# Mutating a minibinder against a Bacillota plasmid stabilisation system protein

Target, possibly one domain of the full protein: MRYNIKYEKNCLKYLKKLDKNTQLRIIKSINQLPFGDVKKLHGNMEDYRLRVGKYRIIFSKDEKNLIINIIQIASRGEVYSKL

Starting minibinder, 94 residues: SKEEKEKYLEAFRKFLEEHKNIKENEDGTVDLTPALDRAIELAREVAEEEGGSEEEIEEKSRELADLSLALLLDFLYDPGMSRESINEAFMDDL

Folding the sequences together gives this model.
Amino acid sequence: MRYNIKYEKNCLKYLKKLDKNTQLRIIKSINQLPFGDVKKLHGNMEDYRLRVGKYRIIFSKDEKNLIINIIQIASRGEVYSKL
Amino acid sequence: SKEEKEKYLEAFRKFLEEHKNIKENEDGTVDLTPALDRAIELAREVAEEEGGSEEEIEEKSRELADLSLALLLDFLYDPGMSRESINEAFMDDL
């Protein structure tokens, strides 16, 4: 089962600021969604967090349409709107 | 080998040329699945020529596709990034 992965533009801007090795690790992990170090966010049935090292990727998953939307990328020390 | 690396670089260059003008959706999101699919297809063509099990071909194709997508994003969203620098980065990580 294959999901169509869409990125909100702020996530692409965040990724471009990272060093290449970190960017690649995050992209590899995103491309393996919905598998990986994934947890459902409390209080929201449709949003999830993917952990990659010190980084957290907030995404929504629409199982009916097979769409994953990458909403936010941040380090664990940053304030998340969805966590 | 050097010849094998050159084939992967040629596939990456084709991928980059095809996606240098990727469009944003009206809502500002970017759908990267078509680009990922194309990167897998191009990398797989080269990996199949090398031979090996289906699992080995698929793993190599995914590895190179992930790299290609990361470098595409660097090219599109890092001002001042040249095609030559991106090709060098691909070869270094290959």

The site had two parts. A target strand, Asn4 to Tyr7, paired with the backbone of binder loop residues Val30 and Leu32. Beside it, binder helix 3 lay across a helical face of the target, where hydrophobic Leu12, Leu15, Leu24 and Ile27 sat among Gln23, Asn31 and several lysines. All structures and changes in binding here were computed, not measured.

Each mutant was made from the current lead, meaning the best design up to that point, and compared with it.

## The loop along the target strand

The D31S mutant was predicted to associate with the target far more readily than the starting design, and became the current lead. Binder Asp31 had rested against target Lys6, whereas serine only grazed target Ile5 and Lys6. The contacts did not explain the gain, though aspartate may have been costly to desolvate or poorly suited to strand pairing.

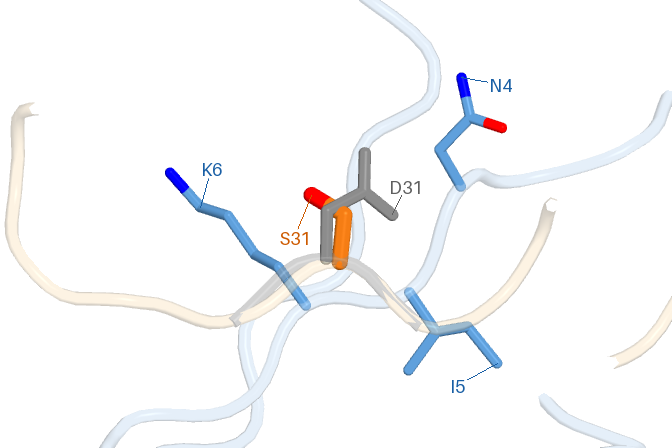
D31S beside target Asn4, Ile5 and Lys6, with the old side chain gray, the new one orange and target residues blue. Only one of the repeated predictions is pictured each time, with dashes for its possible hydrogen bonds; the text follows the consensus of the predictions, so the two can differ.

Carrying V30R/T33Y, the binder was predicted to attach far less firmly. Binder Val30 had paired with target Tyr7 and touched Leu12, while binder Thr33 had hydrogen-bonded to the backbone of target Ile5. The mutant could not be placed reliably. Bulkier side chains may have disrupted the pairing, but neither mutation could be blamed alone.

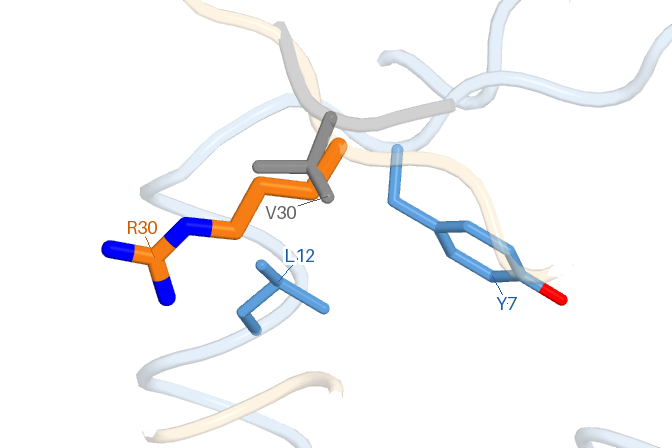
V30R with target Tyr7 and Leu12.

## Helix 3 and the hydrophobic patch

Y77D left a much weaker predicted binder, with no dependable bound structure. Binder Tyr77 had covered target Leu12 and made a backbone hydrogen bond with target Lys16. A short, charged side chain was probably a poor partner for that leucine, even with lysines nearby.

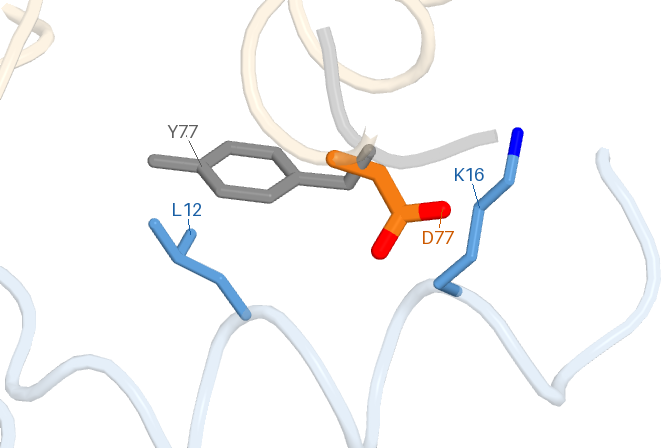
Y77D with target Leu12 and Lys16.

The L73I mutant was computed to associate more readily and became the current lead, retaining D31S. Binder Leu73 had contacted target Leu12; isoleucine also reached target Leu15 and Ile27, and binder Tyr77 gained contact with target Lys9. Branching closer to the backbone apparently fitted the same hydrophobic volume more snugly into this patch.

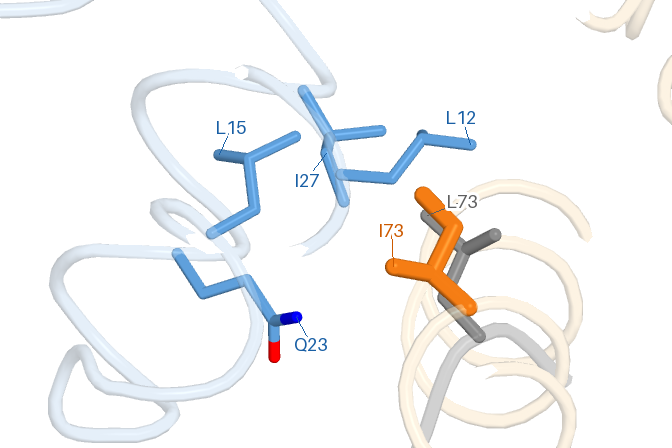
L73I among target Leu12, Leu15, Gln23 and Ile27.

With S31D/Y77D, the binder was expected to attach less firmly. Binder Asp31 again lay against target Lys6. Binder Asp77 formed a salt bridge with target Lys9, but lost the tyrosine's contacts with target Leu12, Lys13 and Lys16. Both aspartates had fared poorly in separate comparisons, so both plausibly contributed despite the new charge pair.

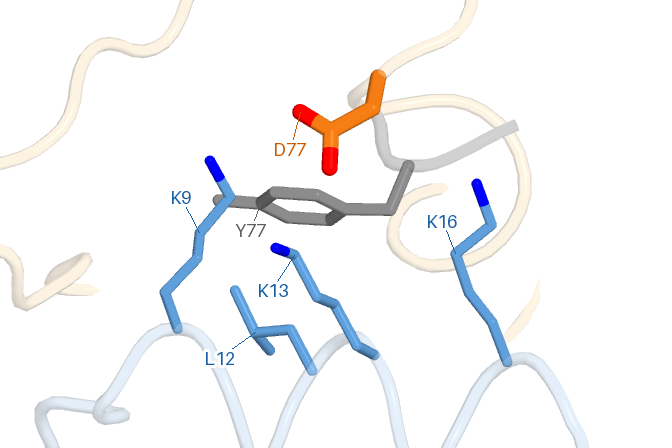
Y77D near target Lys9, Leu12, Lys13 and Lys16.

I73L/D74Y produced a far weaker binder in the prediction, and its placement was uncertain. It reversed the favorable isoleucine mutation and removed binder Asp74, which had made a salt bridge with target Lys20 and a hydrogen bond with target Gln23. Losing those polar partners probably added to the cost, although D74Y was not tested alone.

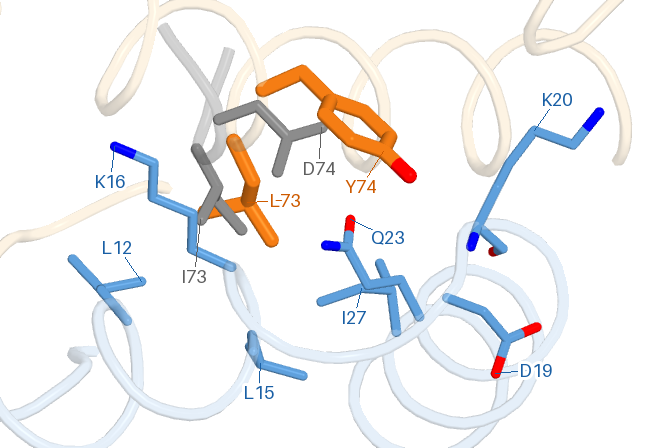
I73L/D74Y with target residues including Leu12, Leu15, Lys20, Gln23 and Ile27.

## Around target Lys6

The N25L mutant was modelled as associating less readily than the current lead. Binder Asn25 had only brushed target Lys6. Leucine made fuller contact with it, and binder Ser31 gained a hydrogen bond to target Asn4. These added contacts did not account for the loss; perhaps asparagine better supported the loop's shape.

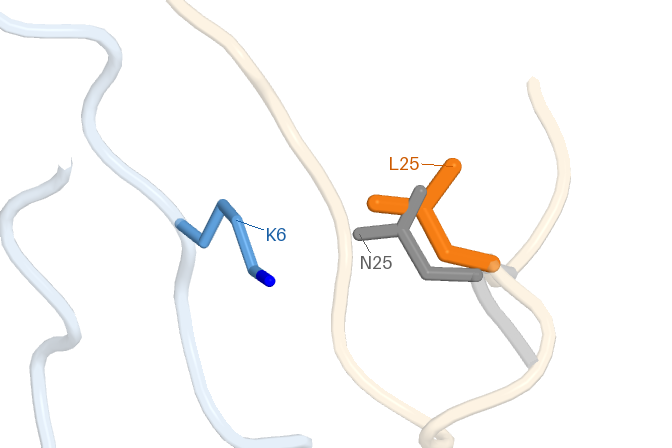
N25L next to target Lys6.

Carrying S31F/S82T, the binder was predicted to attach more firmly, and both mutations joined L73I in the current lead. Where serine had scarcely reached the target, binder Phe31 lay against target Asn4, Lys6 and Ile67. A ring can cover both an isoleucine and the aliphatic stem of a lysine, making this the likelier source of the gain. Binder position 82 had no persistent target contact before or after, but the two effects were not separated.

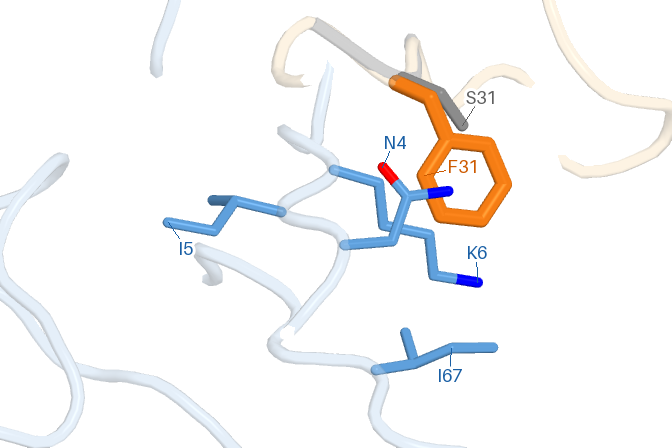
S31F with target Asn4, Ile5, Lys6 and Ile67.

## Small side chains facing the helix and strand

A70E left a far weaker predicted binder. The methyl group of binder Ala70 had sat against target Gln23 and Leu24. No trustworthy complex emerged with glutamate, which suggested there was little room for a long, charged side chain where the helices met.

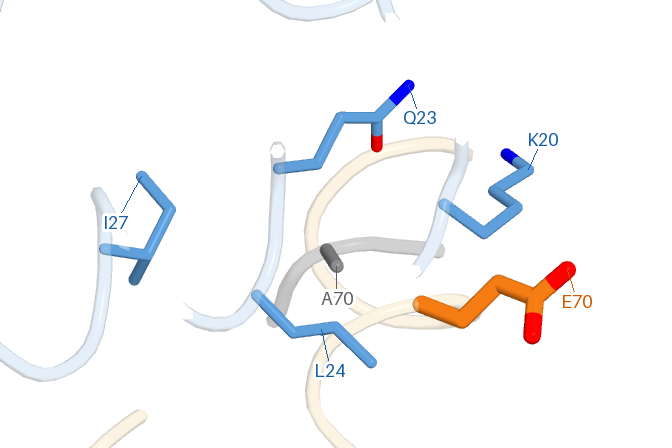
A70E facing target Lys20, Gln23, Leu24 and Ile27.

The T29K mutant was computed to associate much less readily. Binder Thr29 had nestled against target Lys6, Tyr7 and Glu8. Lysine reached target Asn69 and formed a salt bridge with Glu8, but lost the Tyr7 contact and brought its positive charge close to target Lys6. That repulsion may have contributed.

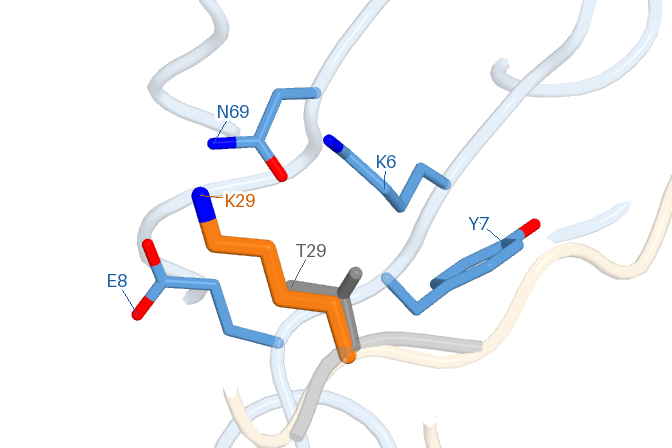
T29K with target Lys6, Tyr7, Glu8 and Asn69.

## The rim and the supporting helices

With E24G/L71Y, the binder was expected to attach about as firmly, so the current lead stayed. Glycine removed the salt bridge from binder Glu24 to target Lys9. Binder Tyr71 touched target Lys20, as leucine had, and binder Phe31 gained contact with target Ile5. Either both mutations mattered little or their effects cancelled.

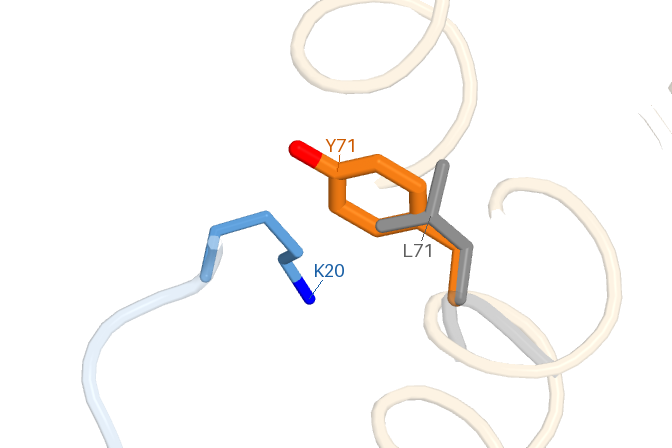
L71Y beside target Lys20.

V46A left a roughly equal predicted binder and was not kept. Neither valine nor alanine at this helix 2 position made lasting contact with the target, consistent with the neutral result.

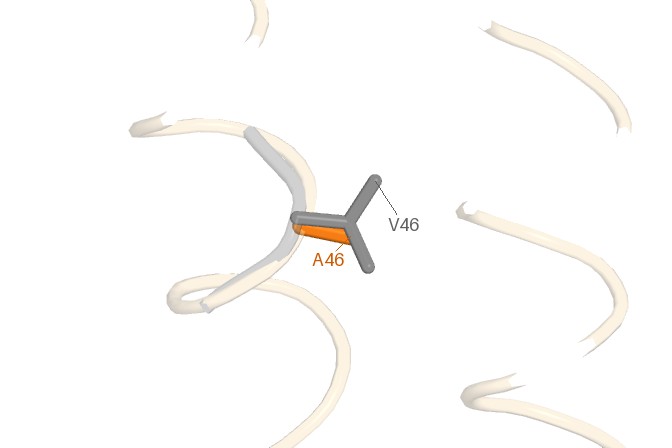
V46A, with no target residue near enough to draw.

The E24R/L69Y mutant was predicted to associate far less readily and gave no reliable pose. Arginine reversed the charge that had paired with target Lys9, while tyrosine enlarged binder Leu69, which had only skimmed target Ile27 and Asn31. Repulsion, crowding or both could have been responsible.

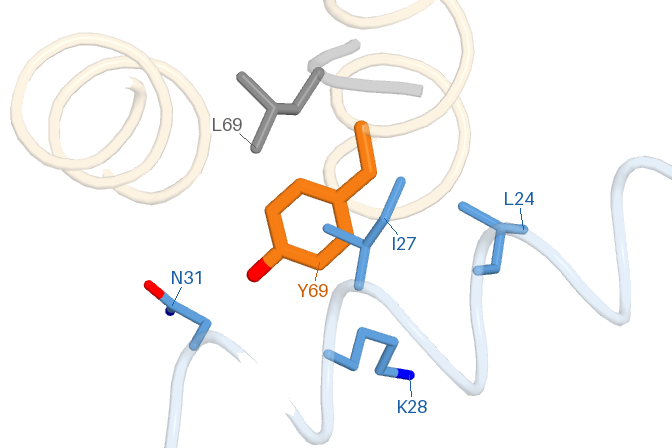
L69Y near target Leu24, Ile27, Lys28 and Asn31.

Carrying R62E, the binder was computed to attach much less firmly, with its position on the target unresolved. Binder Arg62 had made only glancing contact with target Asn31, too little to explain the loss. Another acid in an already acidic helix may have unsettled the binder itself.

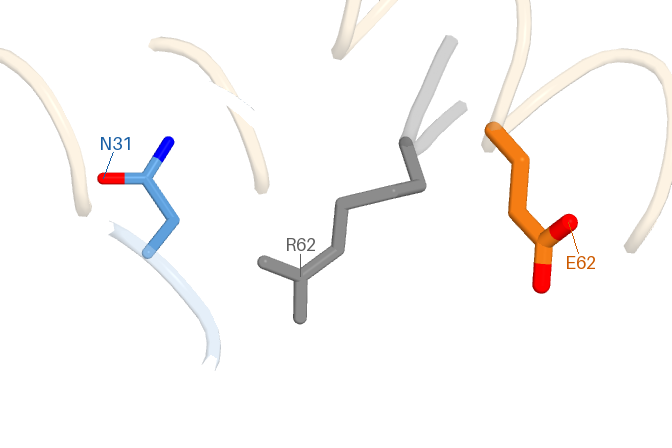
R62E laid onto the earlier design's pose, near target Asn31.

## Side chains along the strand pairing

L32A made for a far weaker predicted binder. Alanine still touched target Tyr7, but the backbone hydrogen bond between binder Leu32 and target Ile5 disappeared. Since alanine has the same backbone groups, the leucine side chain had presumably held them in position.

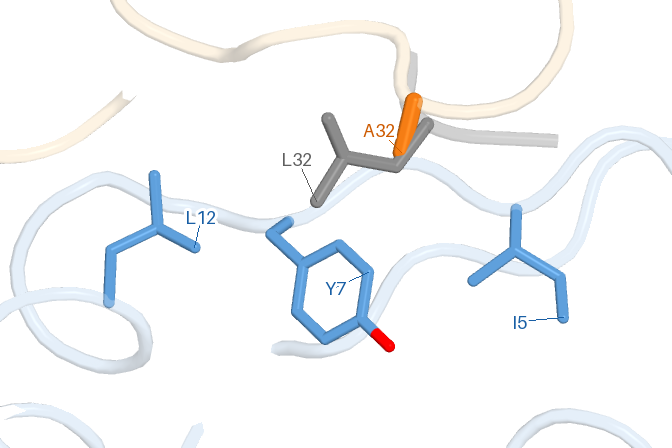
L32A with target Ile5, Tyr7 and Leu12.

The T29W mutant was modelled as associating far less readily. Tryptophan kept threonine's partners and extended to target Asn69, Ile70 and Ile71. Binder Gly28 gained a backbone hydrogen bond with target Lys9 and binder Tyr77 touched target Lys13, but binder Asp27 lost its salt bridge to target Lys6. The ring seemed to have rearranged the loop at a cost the extra contacts did not repay.

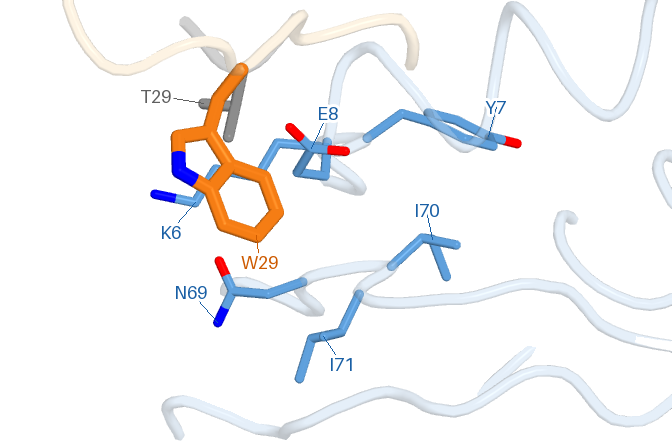
T29W with target Lys6, Tyr7, Glu8, Asn69, Ile70 and Ile71.

With T29M, the binder was expected to attach less firmly. Methionine added target Asn69 to threonine's contacts and binder Leu32 reached target Leu12, but binder Phe31 lost target Ile67. The penalty was smaller than with lysine or tryptophan. All three were longer than threonine and lacked its beta branch, suggesting that a compact, strand-favoring residue suited this position.

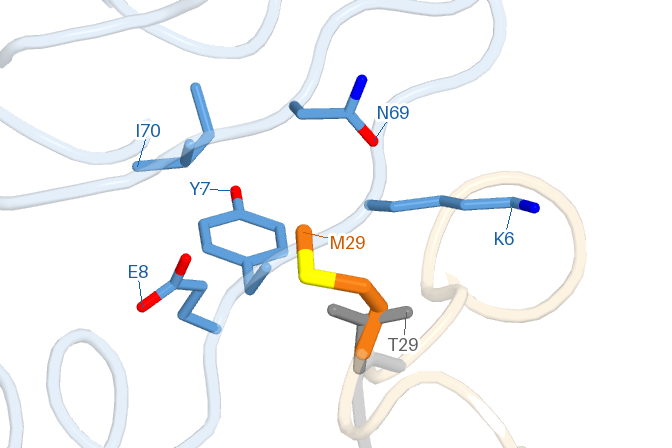
T29M with target Lys6, Tyr7, Glu8, Asn69 and Ile70.

I22A/F31D left a much weaker predicted binder. Binder Asp31 retained contact with target Lys6 but lost the ring's contacts with target Asn4 and Ile67, in line with aspartate's earlier showing. Binder position 22 had no steady target partner in either form, though trimming it could have loosened the binder's own packing.

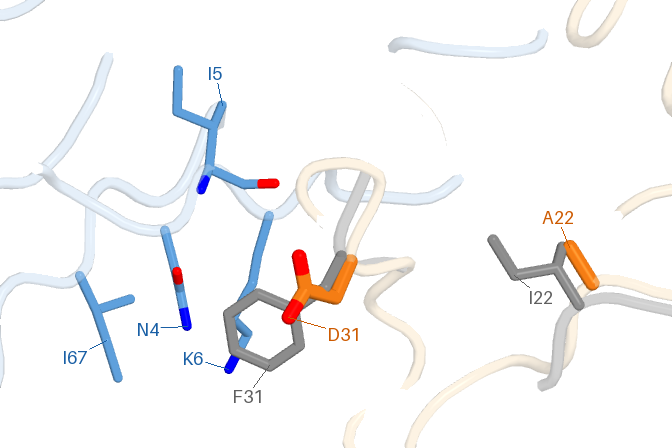
I22A/F31D with target Asn4, Ile5, Lys6 and Ile67.

## Helix 3 opposite target Lys28

The D66K mutant was predicted to associate far less readily, and no convincing complex was obtained. Binder Asp66 had lain against target Lys28 and hydrogen-bonded to target Asn31. Lysine probably disrupted that bond while setting two positive charges side by side.

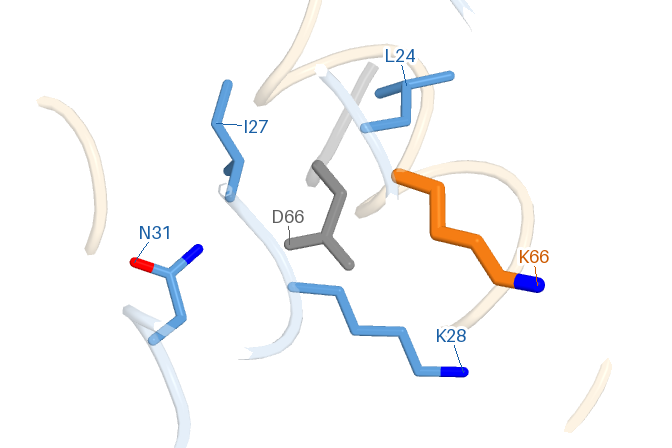
D66K laid onto the earlier design's pose, with target Leu24, Ile27, Lys28 and Asn31.

## The whole interface

The best design carried D31F/L73I/S82T relative to the start and was predicted to bind far more strongly.

Its sequence: SKEEKEKYLEAFRKFLEEHKNIKENEDGTVFLTPALDRAIELAREVAEEEGGSEEEIEEKSRELADLSLALLIDFLYDPGMTRESINEAFMDDL

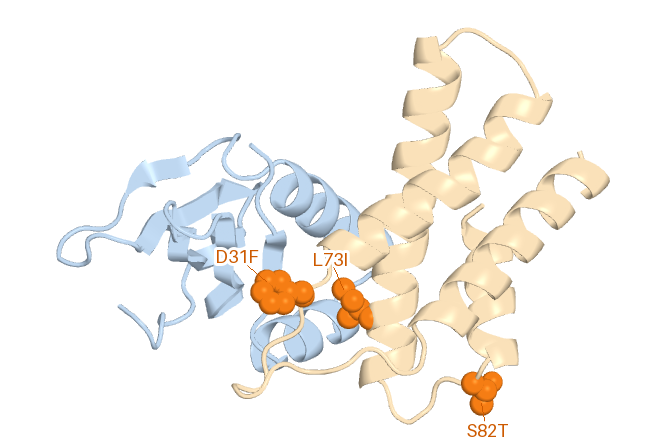
The final complex, with the target pale blue, the binder pale orange and side chains that differ from the start as orange spheres.

Along the target strand, the predictions favored backbone pairing through binder Val30 and Leu32, with leucine's bulk retained and a compact threonine at binder position 29. Binder position 31 did best in the design with an aromatic ring reaching target Ile67, and poorly with aspartate.

On binder helix 3, they favored a small Ala70, a beta-branched Ile73 against target Leu12 and Leu15, and an aromatic Tyr77 over target Leu12. The preferred designs also kept binder Asp66 and Asp74 opposite target Lys28 and Lys20, along with binder Arg62. Binder position 46 tolerated alanine, and E24G/L71Y was tolerated as a pair.

The predictions argued against acids at binder positions 31, 62, 70 and 77, positive charges next to the target's lysines, and long side chains at binder position 29. Extra contacts or a new salt bridge did not by themselves make a better predicted binder.